# Mutating a minibinder against a Nocardioides sigma factor

The target was a sigma factor from Nocardioides, or possibly one domain of it. Sigma factors direct bacterial RNA polymerase to promoters.

Target sequence: MTTTPPRPTVVPDALDDTLAHLVQRASVGDLEAFGELYDATAGPVYGLALDVLGDADLACEVVREAFAELWAYAPSWTPAHGPAAAWIVATTHRLAVAHVRTHGTAVPAGPSNAAPVLDGLDPDEQHAVRLVYFGGRTVSQVAHSTGTSDGVVAGRLGSALRAIRDAARRDDVA

Starting binder, a 66-residue minibinder: MSSKIKNFEDVISEYVKNLKEQGLLDKNEENIDEISELIYLFFPFKEFGYSKEDIKKEIKKELDKL

Backbone model:
């Protein structure tokens, strides 16, 4: 019996055991386990894709692509890679960012994880946050594509981060 | 042919490297807290049991490697 890998420091054991078990069953062709994995994780996966892309149809496409990839590569995944949840999040983000390079990003029309905070930002600040922090672009790339300077984009990011932190501090009393 | 299997540390590592290279993240505690809040709000790590402190700890670890 092989020893269990060191417990991941960032995911509760019970939740990770559940997702990891489903991935391992999917890795040997268990479609029911894969369906359970989808049911448990598709909501957060969609929310992340929507936050990156701002377009519901593109976010749905990313969901389909993410789960197709998870199914295809489940046999290659092991607990030594870390929590299954982290793999799912990383896969989703990578696919969503790839779509940003083709389609850009938009303000989500509906609920998203970041929308309450981002909606309060100046439009130029929100655009910079979405492209640099979530969309995989550099400050220089955003400055170039928007016809402004690195310093202006960096200033927008700094202002946005402080506003986000201040809003989070007001809500985080417990 | 397999895709690269990425984990939580890989996500944070890429963020930290990119932001540090651009001068948007350093070892300043306030700055680390700001980025931790952003990641916590944007990524569904909370839904999967990660805490804001888990994210902050990993950011610090990745910064120490640079």
């Amino acid at each position: 019996m092989t020893t269990t890998p060191p417990r991941p420091t960032v995911v509760p054991d019970a939740l990770d055991d559940t997702l990891a078990h489903l991935v391992q069953r999917a890795s040997v062709g268990d479609l029911e386990a894969f369906g359970e994995l989808y049911d448990a994780t598709a909501g957060p996966v969609y929310g992340l894709a929507l936050d990156v892309l701002g377009d519901a149809d593109l976010a749905c496409e990313v969901v389909r692509e993410a789960f197709a990839e998870l199914w295809a590569y489940a046999p290659s995944w092991t607990p030594a890679h870390g929590p299954a949840a982290a793999w799912i999040v990383a896969t989703t983000h990578r696919l969503a960012v790839a779509h940003v390079r083709t389609h850009g990003t938009a303000v989500p029309a509906g609920p998203s994880n970041a929308a309450p905070v981002l909606d309060g930002l100046d439009p130029d600040e929100q655009h910079a946050v979405r492209l640099v922090y979530f969309g995989g672009r550099t400050v220089s790339q955003v400055a170039h594509s928007t016809g402004t300077s690195d310093g202006v984009v960096a200033g927008r990011l700094g202002s946005a981060l402080r506003a986000i932190r201040d809003a989070a501090r007001r809500d985080d009393v417990a | 042919m397999s895709s690269k299997i990425k984990n939580f540390e890989d996500v944070i590592s890429e963020y930290v490297k990119n932001l540090k290279e651009q001068g948007l993240l350093d070892k300043n505690e306030e700055n680390i807290d700001e980025i931790s809040e952003l990641i916590y709000l944007f990524f569904p790590f909370k839904e999967f049991g990660y805490s804001k402190e888990d994210i902050k700890k990993e950011i610090k670890k990745e910064l120490d490697k640079l």

The site was largely helical. One part included target Y73, W77, H81 and W87, beside a stretch running from A85 to R94. Another combined target Y133, F134 and L161 with the charged R165. The starting binder laid its N-terminal loop against the first part, while its three helices spread across both.

All structures and binding effects described here were computed, and none was measured. Each trial was compared with the reference, the best design up to that point.

## Trial 1: N7Y/L38N/F48Q

N7Y/L38N/F48Q was predicted to weaken binding. In the starting binder, N7 hydrogen-bonded to the backbone of target H81, L38 lay against target Y133, F134 and L161, and F48 covered a patch including target A85 and V89. The variant could not be placed reliably. Putting polar amides on two greasy surfaces was a plausible cause, although the three mutations could not be separated.

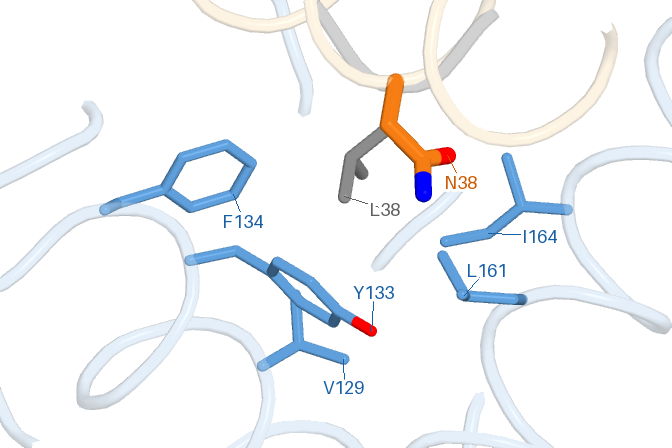
L38N overlaid on the earlier pose near target Y133, F134 and L161, with the old side chain gray, the new one orange and target residues blue. In every panel, a dashed line is a polar contact in that particular model; the discussion ignores those that don't recur across predictions.

## Trial 2: K6L/L38D/F48W

With K6L/L38D/F48W, computed binding went down. Binder K6 had only grazed target A86, W87 and A90, whereas L38 and F48 made hydrophobic contacts. The new pose was uncertain. Burying aspartate at binder position 38 would cost its hydration, and tryptophan might crowd position 48, but both explanations remained inferences.

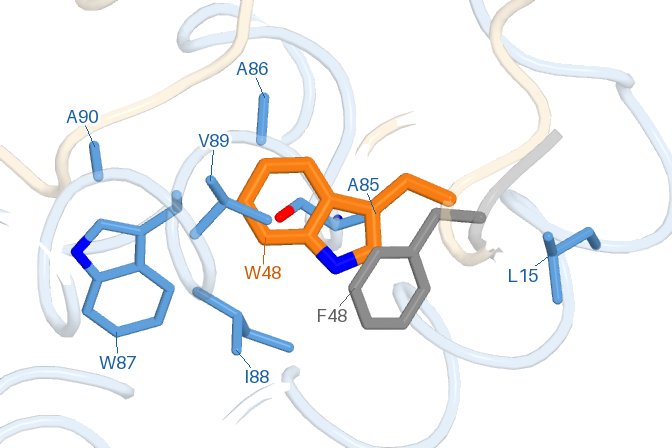
F48W overlaid on the earlier pose, beside target A85, A86 and V89.

## Trial 3: M1L

M1L was predicted to be neutral, and the starting design remained the reference. The binder's terminal methionine had no consistent partner. Leucine reached target Y73, while binder L38 lost contact with target L161. A new contact at a probably mobile chain end need not add much.

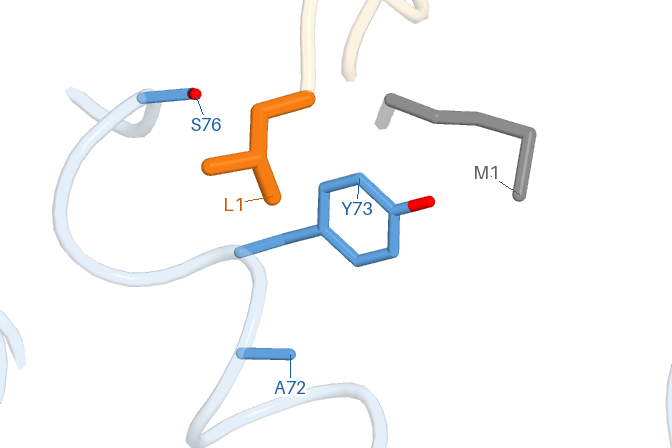
M1L with target A72, Y73 and S76.

## Trial 4: K6E

K6E gave a predicted gain and became the reference. Where lysine had merely brushed the surface, the binder's new glutamate lay against target R94 and formed a salt bridge with it. Binder K4 also gained contact with target Y73. The benefit probably came from removing a positive charge near an arginine and supplying a side chain that could pair with it.

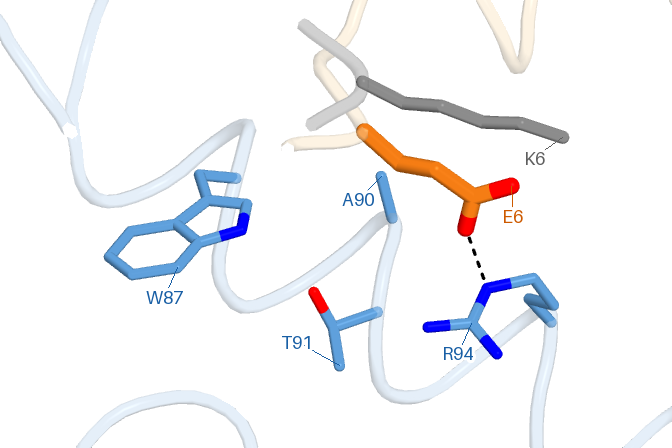
K6E with target W87, A90, T91 and R94.

## Trial 5: V11W/L41T/F42R

V11W/L41T/F42R was predicted to be severely damaging. In the reference, binder V11 touched target A90, L41 touched target V117, and F42 met target D51, V52 and F134. No dependable pose emerged for the variant. Threonine and arginine made the end of binder helix 2 more polar, which may have undone its packing, but no single mutation could be blamed.

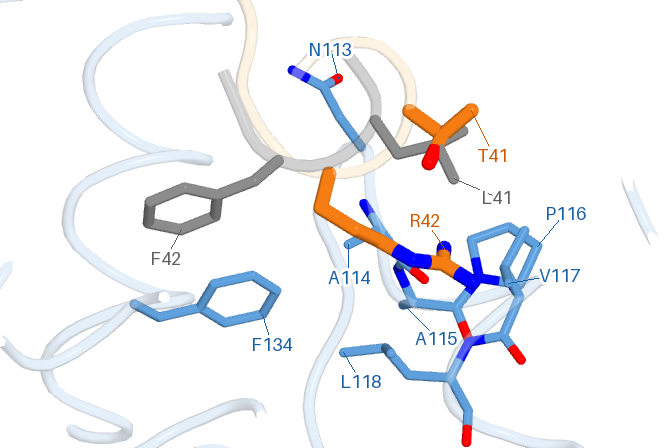
F42R and L41T overlaid on the earlier pose, near target A115, V117, L118 and F134.

## Trial 6: P44A

P44A alone produced a large predicted loss. The binder's proline, at the start of helix 3, had rested against the target's own P44, L48 and V89. With alanine, the binder's position became uncertain. Proline offers a compact nonpolar ring and restricts the backbone, so it may have both fitted this surface and set the direction of the helix.

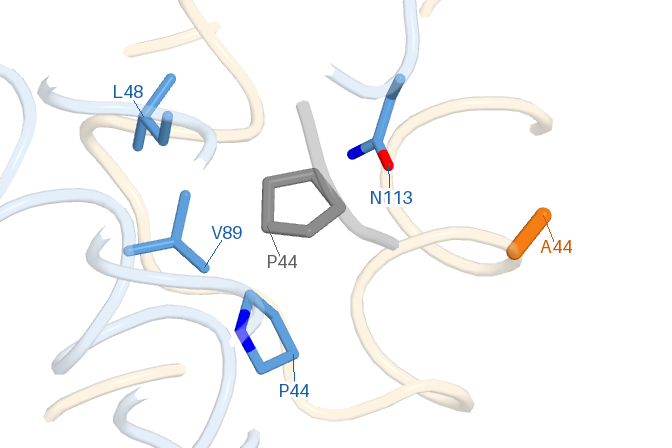
Binder P44A overlaid on the earlier pose, with target P44, L48 and V89.

## Trial 7: E6D

E6D was predicted to be deleterious. Binder D6 kept the salt bridge to target R94 and added contacts with target A90 and T91, while binder Y50 gained target A86. However, the shorter side chain placed its carboxylate near target E69. Repulsion between these like charges may have outweighed the added packing, so E6 was retained.

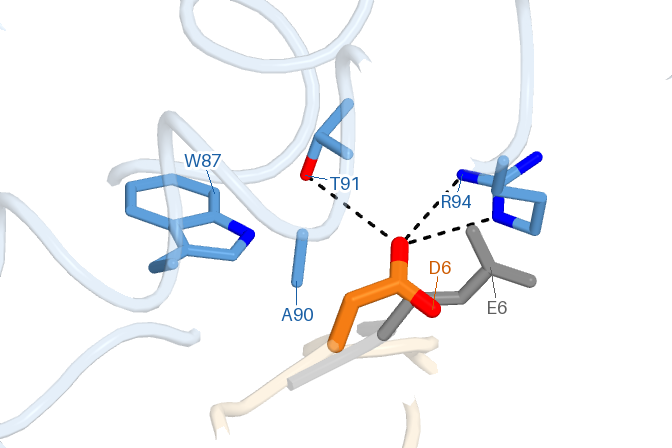
E6D with target A90, T91 and R94.

## Trial 8: F8W

After F8W, computed binding went down. Binder F8 had made only glancing contact with target A86. Tryptophan settled against both A86 and V89, but binder F45 lost its own contact with target V89. The larger ring seemed to compete with a neighbor for the same surface.

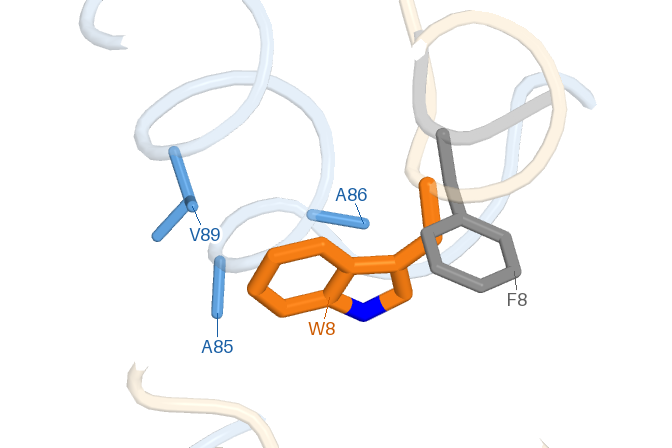
F8W with target A85, A86 and V89.

## Trial 9: E30W/E47N/Y50R

E30W/E47N/Y50R was predicted to weaken binding sharply. Binder E30 had formed a salt bridge with target R165, E47 had touched target P44, and Y50 had lain on target P83 and A85. The variant had no well-defined placement. It gave up both a charge pair and an aromatic contact, and either could have contributed.

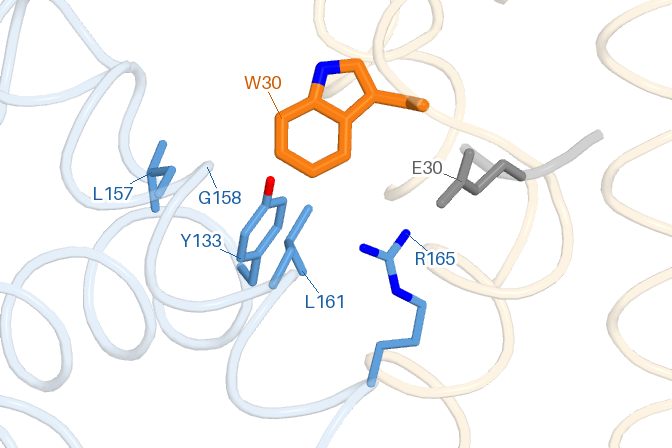
E30W overlaid on the earlier pose, near target L157, L161 and R165.

## Trial 10: Y50R

Y50R by itself brought a predicted loss. The binder's tyrosine had covered target P83 and A85, but arginine found no lasting partner. A flat ring probably suited these small nonpolar residues better than a flexible, charged chain. The loss was smaller than in trial 9, suggesting that E30W, E47N or both had added to the damage there.

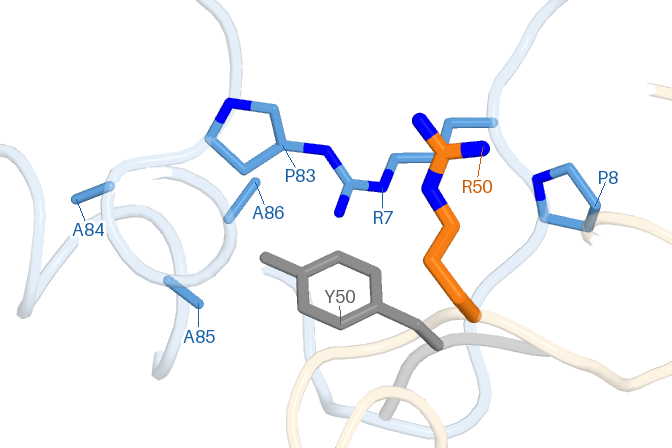
Y50R with target P83, A85 and A86.

## Trial 11: K4M

K4M was predicted to be damaging. Binder K4 had both leaned on target Y73 and hydrogen-bonded to it. Methionine preserved the packing but lacked the donor group, so the missing hydrogen bond was a likely cause.

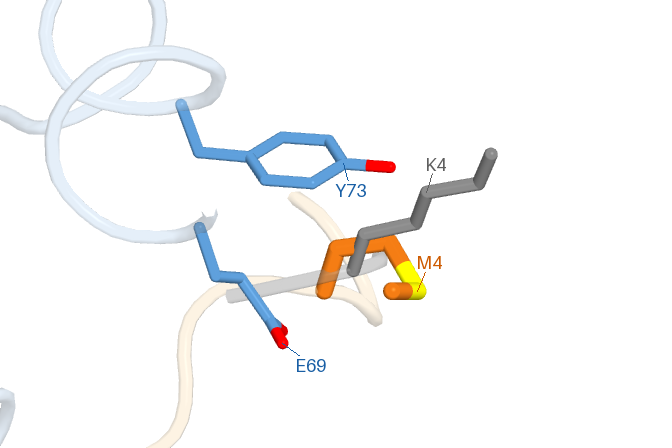
K4M with target E69 and Y73.

## Trial 12: I5S

Computed binding fell with I5S. Binder I5 had nestled among target Y73, S76, W77, H81 and W87, and the serine variant could not be positioned with confidence. A small hydroxyl side chain would leave this largely aromatic pocket underfilled, which suggested that isoleucine anchored the N-terminal loop.

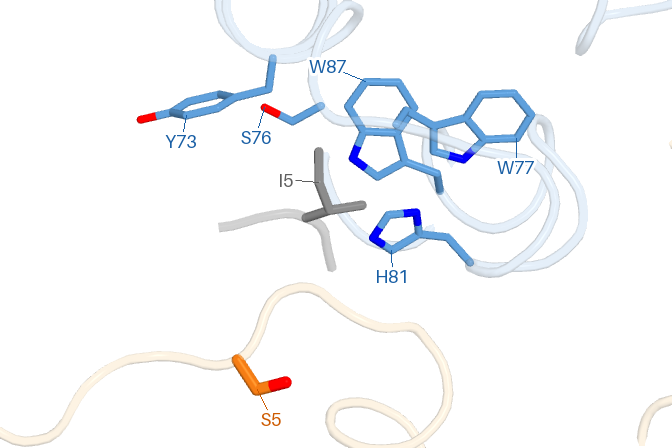
I5S overlaid on the earlier pose, among target Y73, W77, H81 and W87.

## Trial 13: E6F/V11W/L38F

E6F/V11W/L38F was predicted to strengthen binding and became the reference. Binder F6 gave up the salt bridge but lay against target A90 and R94, where an aromatic ring can suit an arginine. Binder W11 kept the contact with target A90 and added packing and a hydrogen bond with H93. Binder F38 extended beyond the leucine's partners, target Y133 and L161, to V129, F134 and I164. Elsewhere, binder L24 gained target V139 and binder F48 lost target L19.

The larger rings plausibly filled unused space, but credit belonged to the combination. V11W had also appeared in trial 5, so tryptophan at that position was evidently tolerable in at least one setting.

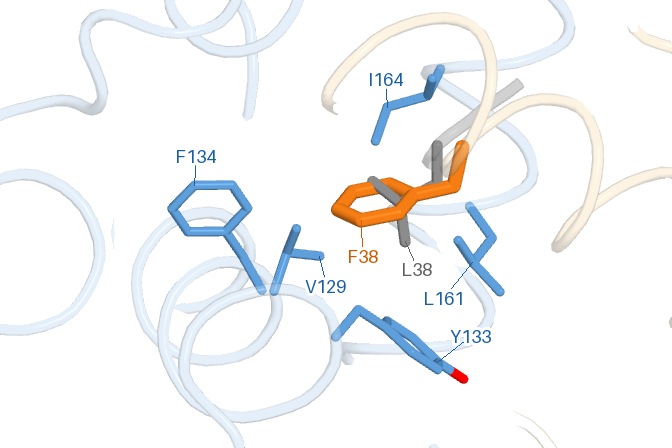
L38F with target V129, Y133, F134, L161 and I164.

## Trial 14: F6L/E30D/P44K

F6L/E30D/P44K caused a large predicted loss. Binder L6 left target A90 and R94 and only skimmed W87, and binder W11 no longer packed against target H93. Binder D30 kept the salt bridge to target R165 and added a backbone hydrogen bond. Binder K44 exchanged the proline's contact with target V89 for target P44, G47 and L48, plus a salt bridge to D51.

Further new contacts, including a salt bridge from binder D33 to target R165, did not rescue the design. Losing the proline fitted the result of trial 6, although the lost aromatic packing could also have mattered.

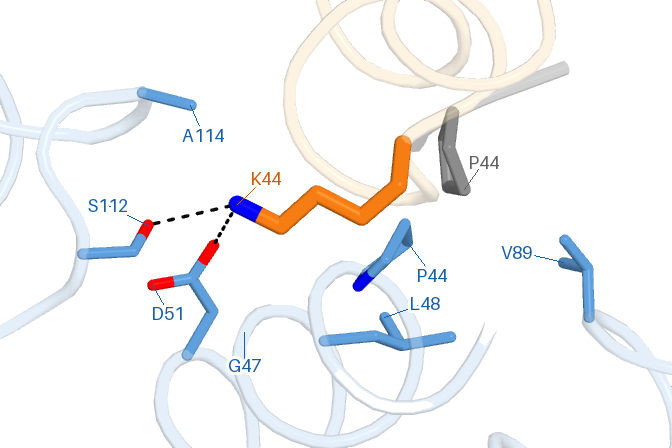
Binder P44K with target P44, L48, D51 and V89.

## Trial 15: L24V/E30T/F42Y

For L24V/E30T/F42Y, computed binding went down. Binder V24 kept target Y133 and gained a backbone hydrogen bond to it, but lost the leucine's reach to V139 and L157. Binder T30 could not maintain the salt bridge to target R165, and binder E34 lost its bridge too, although D33 gained one. At binder position 42, tyrosine met target A114 and I164 instead of A115 and L118, the phenylalanine's partners in this reference. Reduced packing and weaker charge pairing were both reasonable explanations.

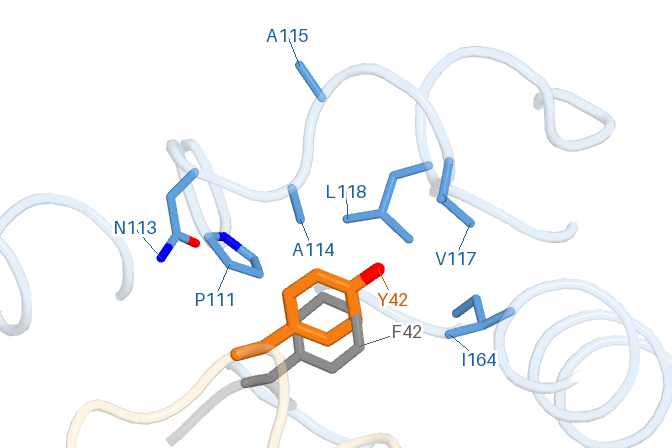
F42Y with target A114, A115, L118 and I164.

## Trial 16: F45W

F45W was predicted to be advantageous and became the reference. Binder W45 preserved the phenylalanine's contacts with target A86 and V89 and extended to A90. Binder N18 also gained a hydrogen bond to target R101. Unlike F8W, this mutation enlarged a residue already seated on the patch, and the broader ring probably covered it more completely.

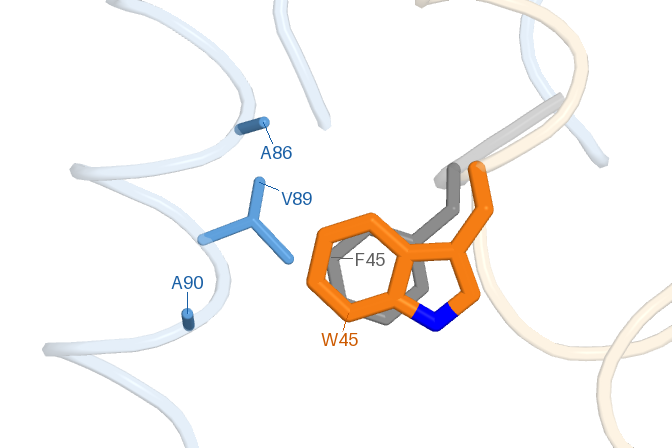
F45W with target A86, V89 and A90.

## The final design

The best design came from trial 16 and differed from the start by K6F/V11W/L38F/F45W. Its predicted binding was far better than that of the starting binder, and its interface was modelled with confidence.

Final sequence: MSSKIFNFEDWISEYVKNLKEQGLLDKNEENIDEISEFIYLFFPWKEFGYSKEDIKKEIKKELDKL

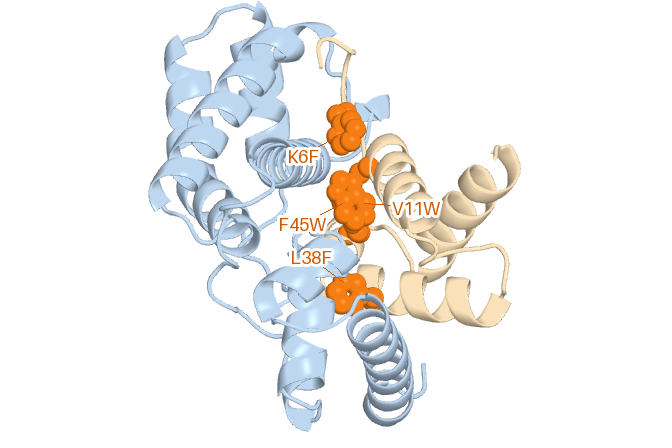
The final complex, with the target pale blue, the binder pale orange and side chains that differ from the start as orange spheres.

## What this target wants from a binder

The predictions favored broad hydrophobic coverage. Binder I5 filled the pocket around target W77 and W87, while F6, W11 and W45 covered the helix bearing target A86, V89, A90, H93 and R94. Binder F38 occupied the patch around target Y133, F134 and L161. Support for F6, W11 and F38 came jointly, whereas single mutations supported I5, W45, proline at binder position 44 and tyrosine at 50. Binder L24, F42 and F48 also supplied nonpolar packing, but were changed only in combinations.

Among polar contacts, the models favored a hydrogen-bond donor at binder position 4 for target Y73, and the final design kept acidic binder E30, D33 and E34 around target R165. At binder position 6, glutamate was preferred to lysine or aspartate, though phenylalanine served in the best design.

The predictions argued against replacing binder P44, putting polar side chains on hydrophobic patches, bringing a carboxylate near target E69, or adding bulk at binder position 8. Extra contacts appeared most useful when they extended the packing already in place.